Designing a minibinder against a PilZ domain-containing protein

The target is a PilZ domain-containing protein, represented by this sequence: MHIGQDTQQRDDRRAHRKSVESTEPVINVITGLSMGHIGNMSRTGVMLIGATRPDSNAIYQIILPLPLKNGTTLNIEVGVQEQWHDQAASTDQYWVGYRIVAISDEDHARLQNWLELPE

The binder starts from this sequence: PPEFKSLPKEEFAKLIQELIQKLKDDEIRIKFAKIVLEVRKKPGDTLSAEEVKEVVERLVKLVQ

The two are predicted to dock like this:
């Protein structure tokens, strides 16, 4: 994990974390149920916003709907592991930080390209 | 058990995921996630019955 002074370069910022305004659901491929929507993404992690508290350290297989400027969605599939969660002080929403622990070579390349696109 | 054989696909897949979450070995749990991604044929769909069977077969070999 790269923490600390990673804000000095514009290229590092674009690749490091990207906010997502779409509320398209993130689908668990095992259950078919929503796990919330994407708050932000990086090359190694995703923060989800939703109503369900995950089990600690749980590993899920999910479909991430990455929005494109043309109005369509780039869907990638990842295995993710819960790292942290927090409950919003004024709502029943949870913020959950996941690390990516499984991704195909194809989707990894697609994710890296998507992260370099303008927000 | 006969009850196990009669479970709908969705309930069987959920049971498998719940059992996997109880494992203490992260390496095995991560390999399970990789197996699921490798077995899936179509983005956007849940696992088919044949895909669930393939996942189970690979999981059994993994834990031997």
């Amino acid at each position: 994990m790269h923490i600390g002074q990673d804000t000095q370069q514009r290229d590092d910022r674009r690749a490091h974390r990207k906010s997502v305004e779409s509320t398209e659901p993130v689908i668990n491929v095992i259950t078919g149920l929503s796990m919330g929507h994407i708050g932000n993404m990086s090359r190694t992690g995703v923060m989800l916003i939703g109503a369900t508290r995950p089990d600690s350290n749980a590993i899920y297989q999910i479909i991430l709907p990455l929005p494109l400027k043309n109005g369509t969605t780039l869907n990638i599939e990842v295995g993710v592991q819960e790292q942290w969660h927090d409950q919003a002080a004024s709502t029943d929403q949870y913020w959950v930080g996941y690390r990516i622990v499984a991704i195909s070579d194809e989707d990894h390349a697609r994710l890296q390209n998507w992260l370099e696109l303008p927000e | 058990p006969p009850e196990f054989k009669s479970l709908p696909k969705e309930e069987f897949a959920k049971l498998i995921q719940e059992l996997i979450q109880k494992l203490k070995d992260d390496e095995i749990r991560i390999k399970f996630a990789k197996i699921v991604l490798e077995v899936r044929k179509k983005p956007g769909d849940t696992l088919s019955a044949e895909e669930v069977k393939e996942v189970v077969e690979r999981l059994v070999k993994l834990v031997q």

All structures and changes in binding described here are predicted by computation, and none has been measured.

The first mutant, R40K in the binder's second helix, is predicted to stabilize the complex. Arginine lies against target V29 and E77 and forms a salt bridge with the latter, whereas lysine keeps only the V29 contact. The binder also shifts: its K14 meets target I30, its Q17 hydrogen-bonds to the backbone of target I59, and its A33 trades packing against target Q61 for a backbone hydrogen bond. Binder L37 and T46 lose touch with target V78 and V29, respectively. The gain may therefore come from the new seating more than from the lysine itself. This mutant becomes the template, the best design so far, on which further mutations are made.

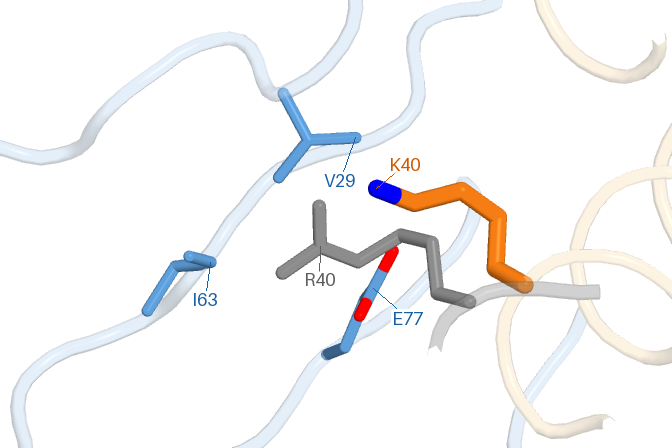
R40K is shown beside target V29, I63 and E77, with the old side chain in gray, the new one in orange and the target's residues in blue. These views use one predicted model apiece and draw its polar contacts as dashes; the text counts only contacts that most of the models share.

R29K, also in the second helix, gives a predicted loss of affinity. Arginine hydrogen-bonds to the backbone of target N57 and rests against target I59, while lysine only grazes these residues and target Q81. The charge is conserved, so the loss suggests a need for arginine's reach and its flat, hydrogen-bonding guanidinium group. The template keeps R29.

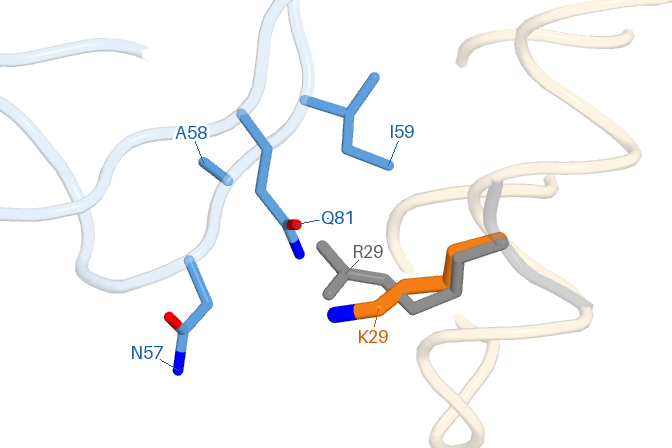
R29K is shown with target N57, A58, I59 and Q81.

Binding after T46L, in the loop following the second helix, is predicted to be weaker. Threonine has no lasting contact in the template, and leucine reaches target V29 and G32. However, the binder shifts, and although other contacts form, it loses those from its K14 to target I30, its A33 to target Q61, and its K41 to target D107, a salt bridge. The added packing apparently fails to repay these losses, and the mutation is dropped.

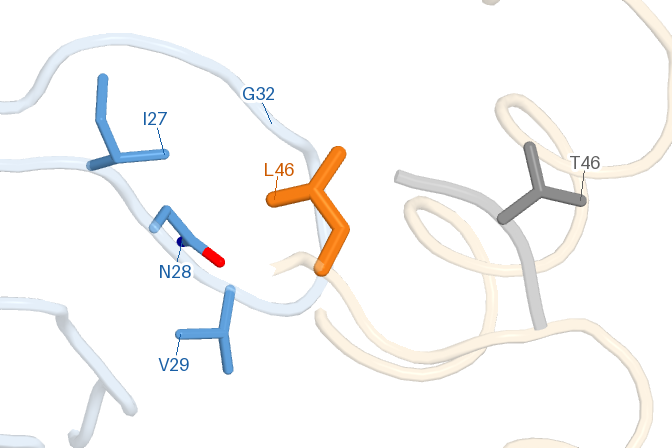
T46L is shown with target I27, N28, V29 and G32, with the old binder superimposed on the new pose.

Once K14R is made in the first helix, the modelled interaction is about as strong as in the template. Both side chains lie against target I30, probably because each has a hydrocarbon stem that can cover an isoleucine. The template retains K14.

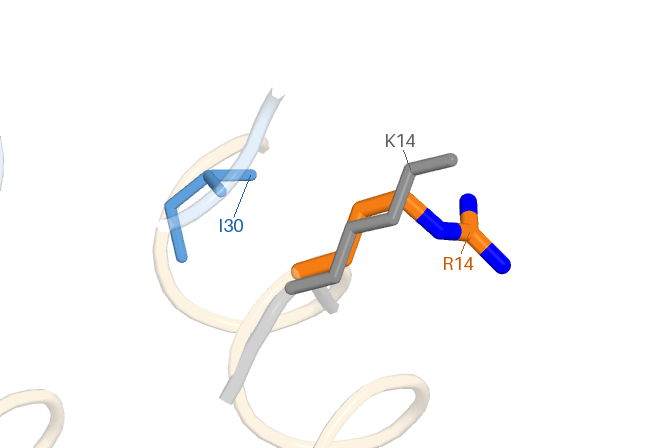
K14R is shown next to target I30.

Against the template, Q17E in the first helix is predicted to lose heavily on binding. Glutamine contacts target I30 and hydrogen-bonds to the backbone of target I59, but the mutant cannot be placed reliably on the target. Glutamate has nearly the same shape, so its negative charge or its inability to donate a hydrogen bond is the likely cause. Q17 stays.

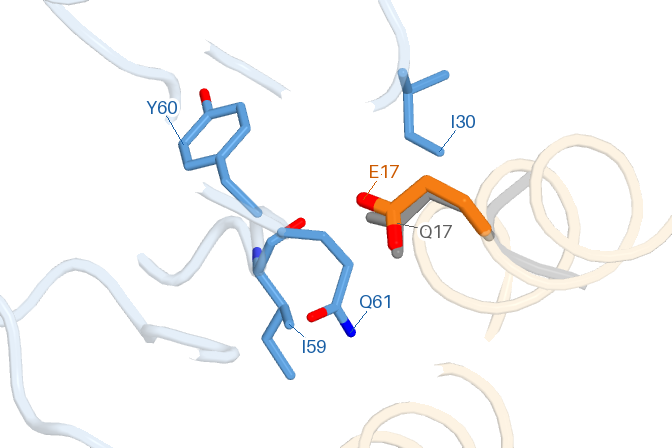
Q17E is shown with target I30, I59, Y60 and Q61.

Versus the template, the first-helix mutant I20V is expected to be a roughly equal binder. Valine is one carbon smaller but still meets target I59, which suggests that either branched, nonpolar side chain suffices. New hydrogen bonds from binder Q17 to target Q61 and from binder Q21 to the backbone of target I59 bring no clear benefit, and I20 is retained.

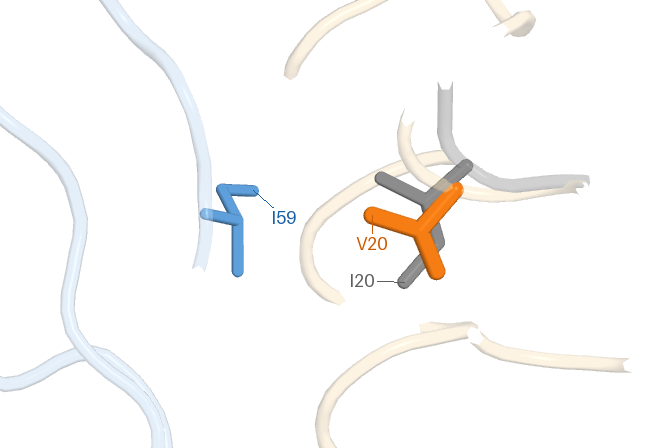
I20V is shown next to target I59.

The loop mutation D45Q leaves the computed stability of the complex essentially unchanged. Neither aspartate nor glutamine engages the target consistently, which probably explains why removing the charge matters so little. The mutation is not carried forward.

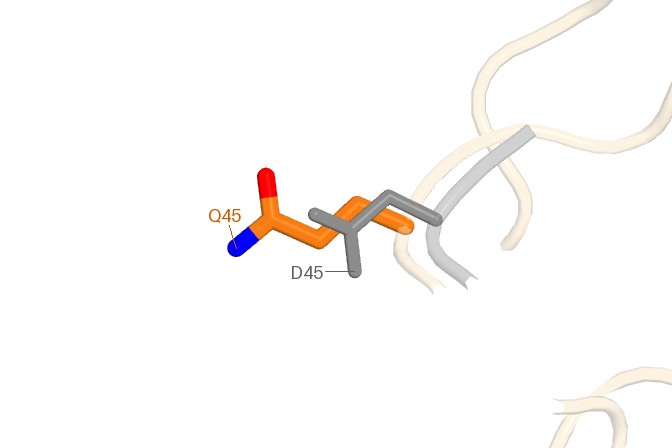
D45Q is shown with no target residue near enough to be drawn.

R29H brings a large predicted loss of affinity and is discarded. Where arginine bonds to the backbone of target N57 and covers target I59, histidine leaves the binder without a dependable binding mode. Its short, mostly uncharged ring presumably cannot span the same distance.

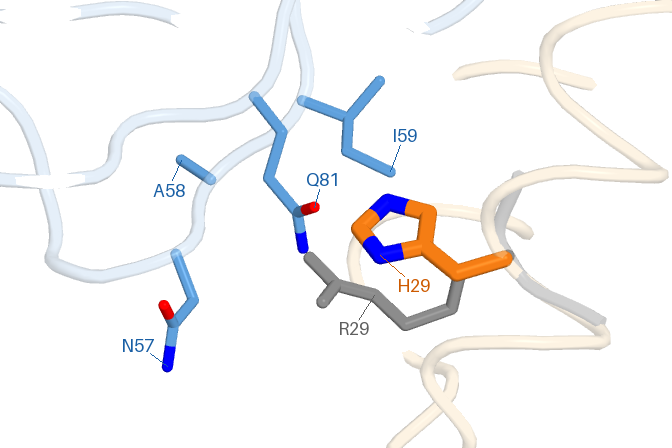
R29H is superimposed on the template's pose, beside target N57, A58, I59 and Q81.

Binding after R29Q is computed to be far weaker. The mutant's position on the target is too uncertain to say what replaces the contacts with target N57 and I59. Glutamine can donate hydrogen bonds but is shorter than arginine and neutral. Taken with lysine and histidine, it suggests that neither charge nor a donor alone is enough, and R29 remains.

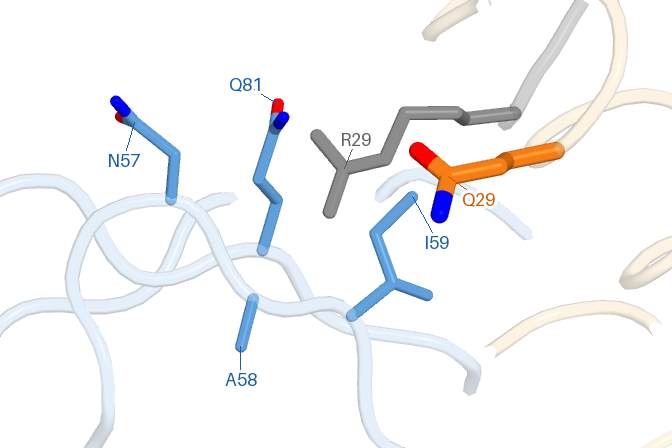
R29Q is shown with target N57, A58, I59 and Q81.

Once K34M is made in the second helix, the predicted interaction is undermined. Methionine sits against target A102 just as lysine does, while binder Q21 gains a hydrogen bond to the backbone of target I59 and binder K40 meets target E77. These contacts do not explain the loss. The template keeps K34.

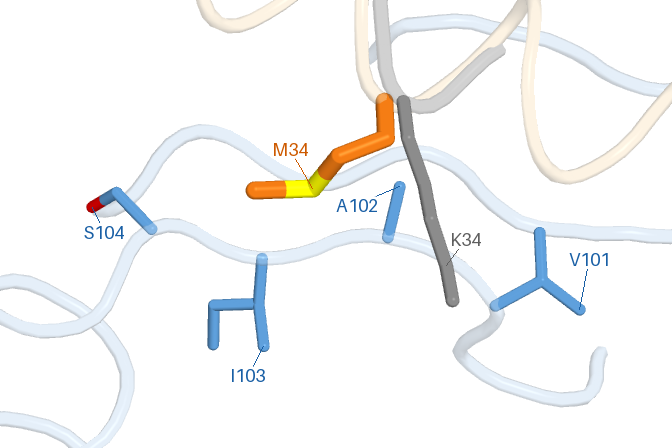
K34M is shown with target V101, A102, I103 and S104.

Against the template, Q17S is expected to lose on binding by a wide margin. Serine still touches target I30, but the hydrogen bond to the backbone of target I59 is gone. Its hydroxyl probably sits too close to the binder's helix to reach that partner, and the mutation is rejected.

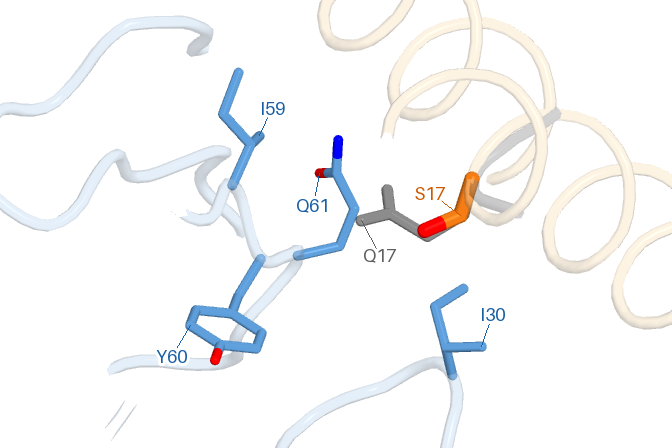
Q17S is shown with target I30, I59, Y60 and Q61.

Versus the template, L37D in the second helix is predicted to be much the weaker binder. Leucine nestles among target E77, A102 and I103, whereas the aspartate mutant has no trustworthy placement. Aspartate removes nonpolar surface and would bring a negative charge near target E77, and either effect could account for the loss. L37 is kept.

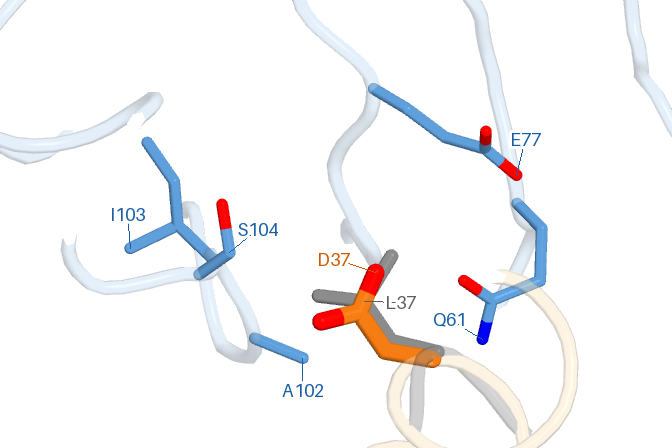
L37D is superimposed on the template's pose, beside target Q61, E77, A102, I103 and S104.

Q17R greatly destabilizes the modelled complex. Glutamine's contacts with target I30 and I59 give way to an uncertain arrangement. Arginine has hydrogen-bond donors, but it is charged and may be too long for the site. With glutamate and serine, it points to a need for a neutral donor of glutamine's length, and the template stands.

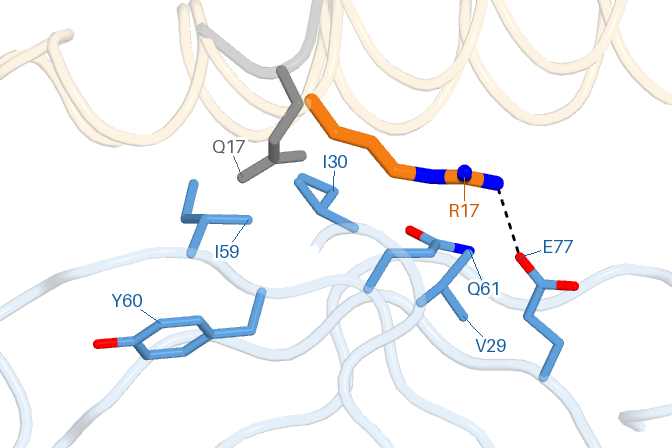
Q17R is shown with target V29, I30, I59, Y60, Q61 and E77.

D26Y, early in the second helix, gives a large loss of predicted affinity. Aspartate accepts a hydrogen bond from target Q81, and with tyrosine no convincing complex emerges. The bulky ring may both forfeit that bond and crowd this end of the interface. D26 stays.

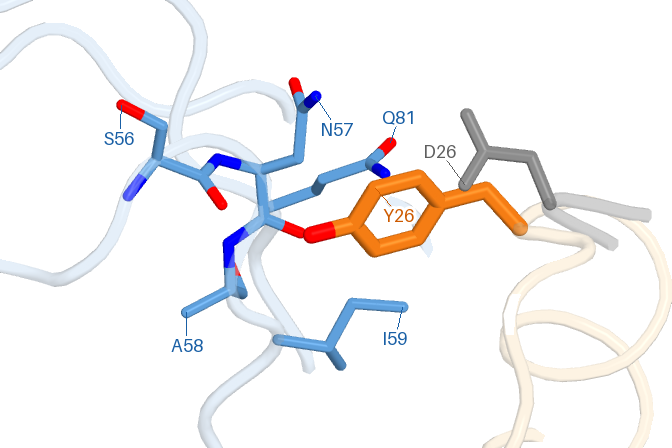
D26Y is superimposed on the template's pose, beside target S56, N57, A58, I59 and Q81.

Binding after A33F, in the middle of the second helix, is expected to be far weaker. Alanine lies close enough for its backbone to hydrogen-bond with target Q61, while the phenylalanine mutant finds no well-defined fit. There is probably no room for a ring where the helix approaches so closely, and A33 is retained.

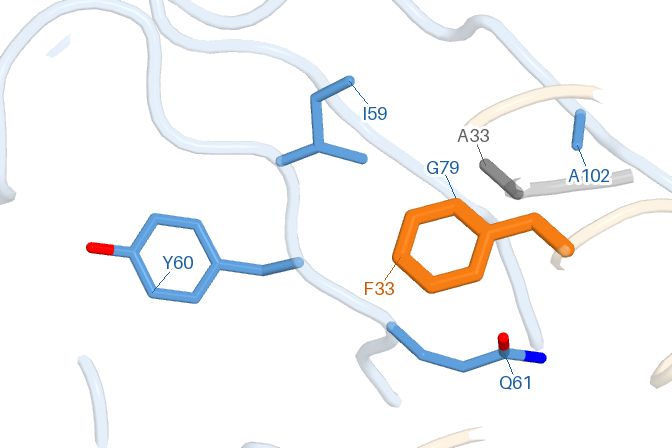
A33F is shown with target I59, Y60, Q61, G79 and A102.

Once Q21N is made in the first helix, the predicted interaction is strengthened. Glutamine contacts target A58 and I59 in the starting design but has no stable partner in the template, and the shorter asparagine only brushes target I59. Meanwhile, target Q61 gains a hydrogen bond with binder Q17 and loses the one with binder A33. This exchange may help, but the same Q17 bond appears in I20V without a gain, so the contacts do not fully explain the result. This mutant becomes the template.

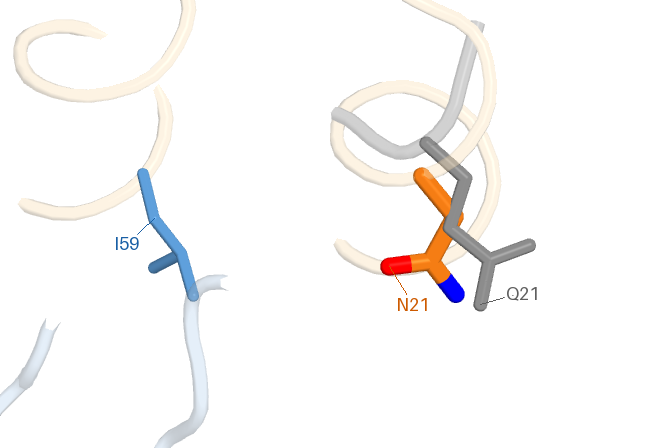
Q21N is shown next to target I59.

The best design overall carries Q21N and R40K, has a confidently modelled interface, and is predicted to bind far better than the starting design. Its sequence is: PPEFKSLPKEEFAKLIQELINKLKDDEIRIKFAKIVLEVKKKPGDTLSAEEVKEVVERLVKLVQ

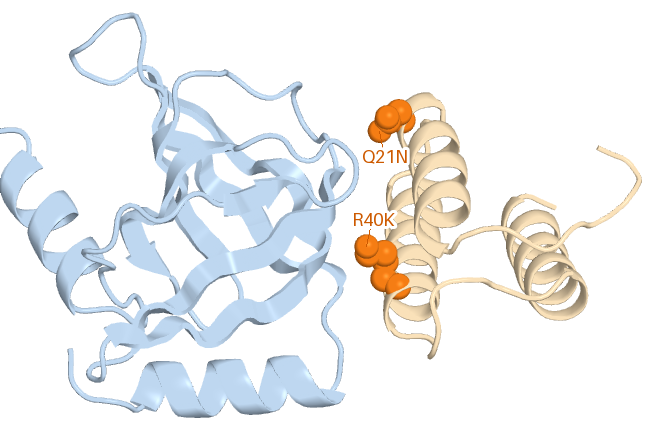
The final complex is shown with the target in pale blue, the binder in pale orange and the side chains introduced by Q21N and R40K as orange spheres.

The predictions favor a binder that lays two helices across the target and anchors them with closely fitted polar side chains. Binder position 17 calls for glutamine, which bonds to target Q61 and the backbone of target I59. Position 29 calls for arginine, which reaches the backbone of target N57, and aspartate suits position 26, opposite target Q81. Alongside these, the predictions favor a small residue at binder position 33, a nonpolar leucine at 37 against target E77 and A102 to S104, and lysine over methionine at 34. Binder I30, V36 and K41 also meet target V101, Q61 and D107, respectively, although no mutant tests them.

Predicted binding improves with the smaller asparagine at binder position 21 and lysine at 40, and it tolerates arginine at 14, valine at 20 and glutamine at 45. The changes to avoid in the binder are replacing Q17 or R29, even with similar residues, placing an aromatic ring at 26 or 33, putting an acid at 37, and introducing leucine at 46, where added packing comes with a shift of the whole binder.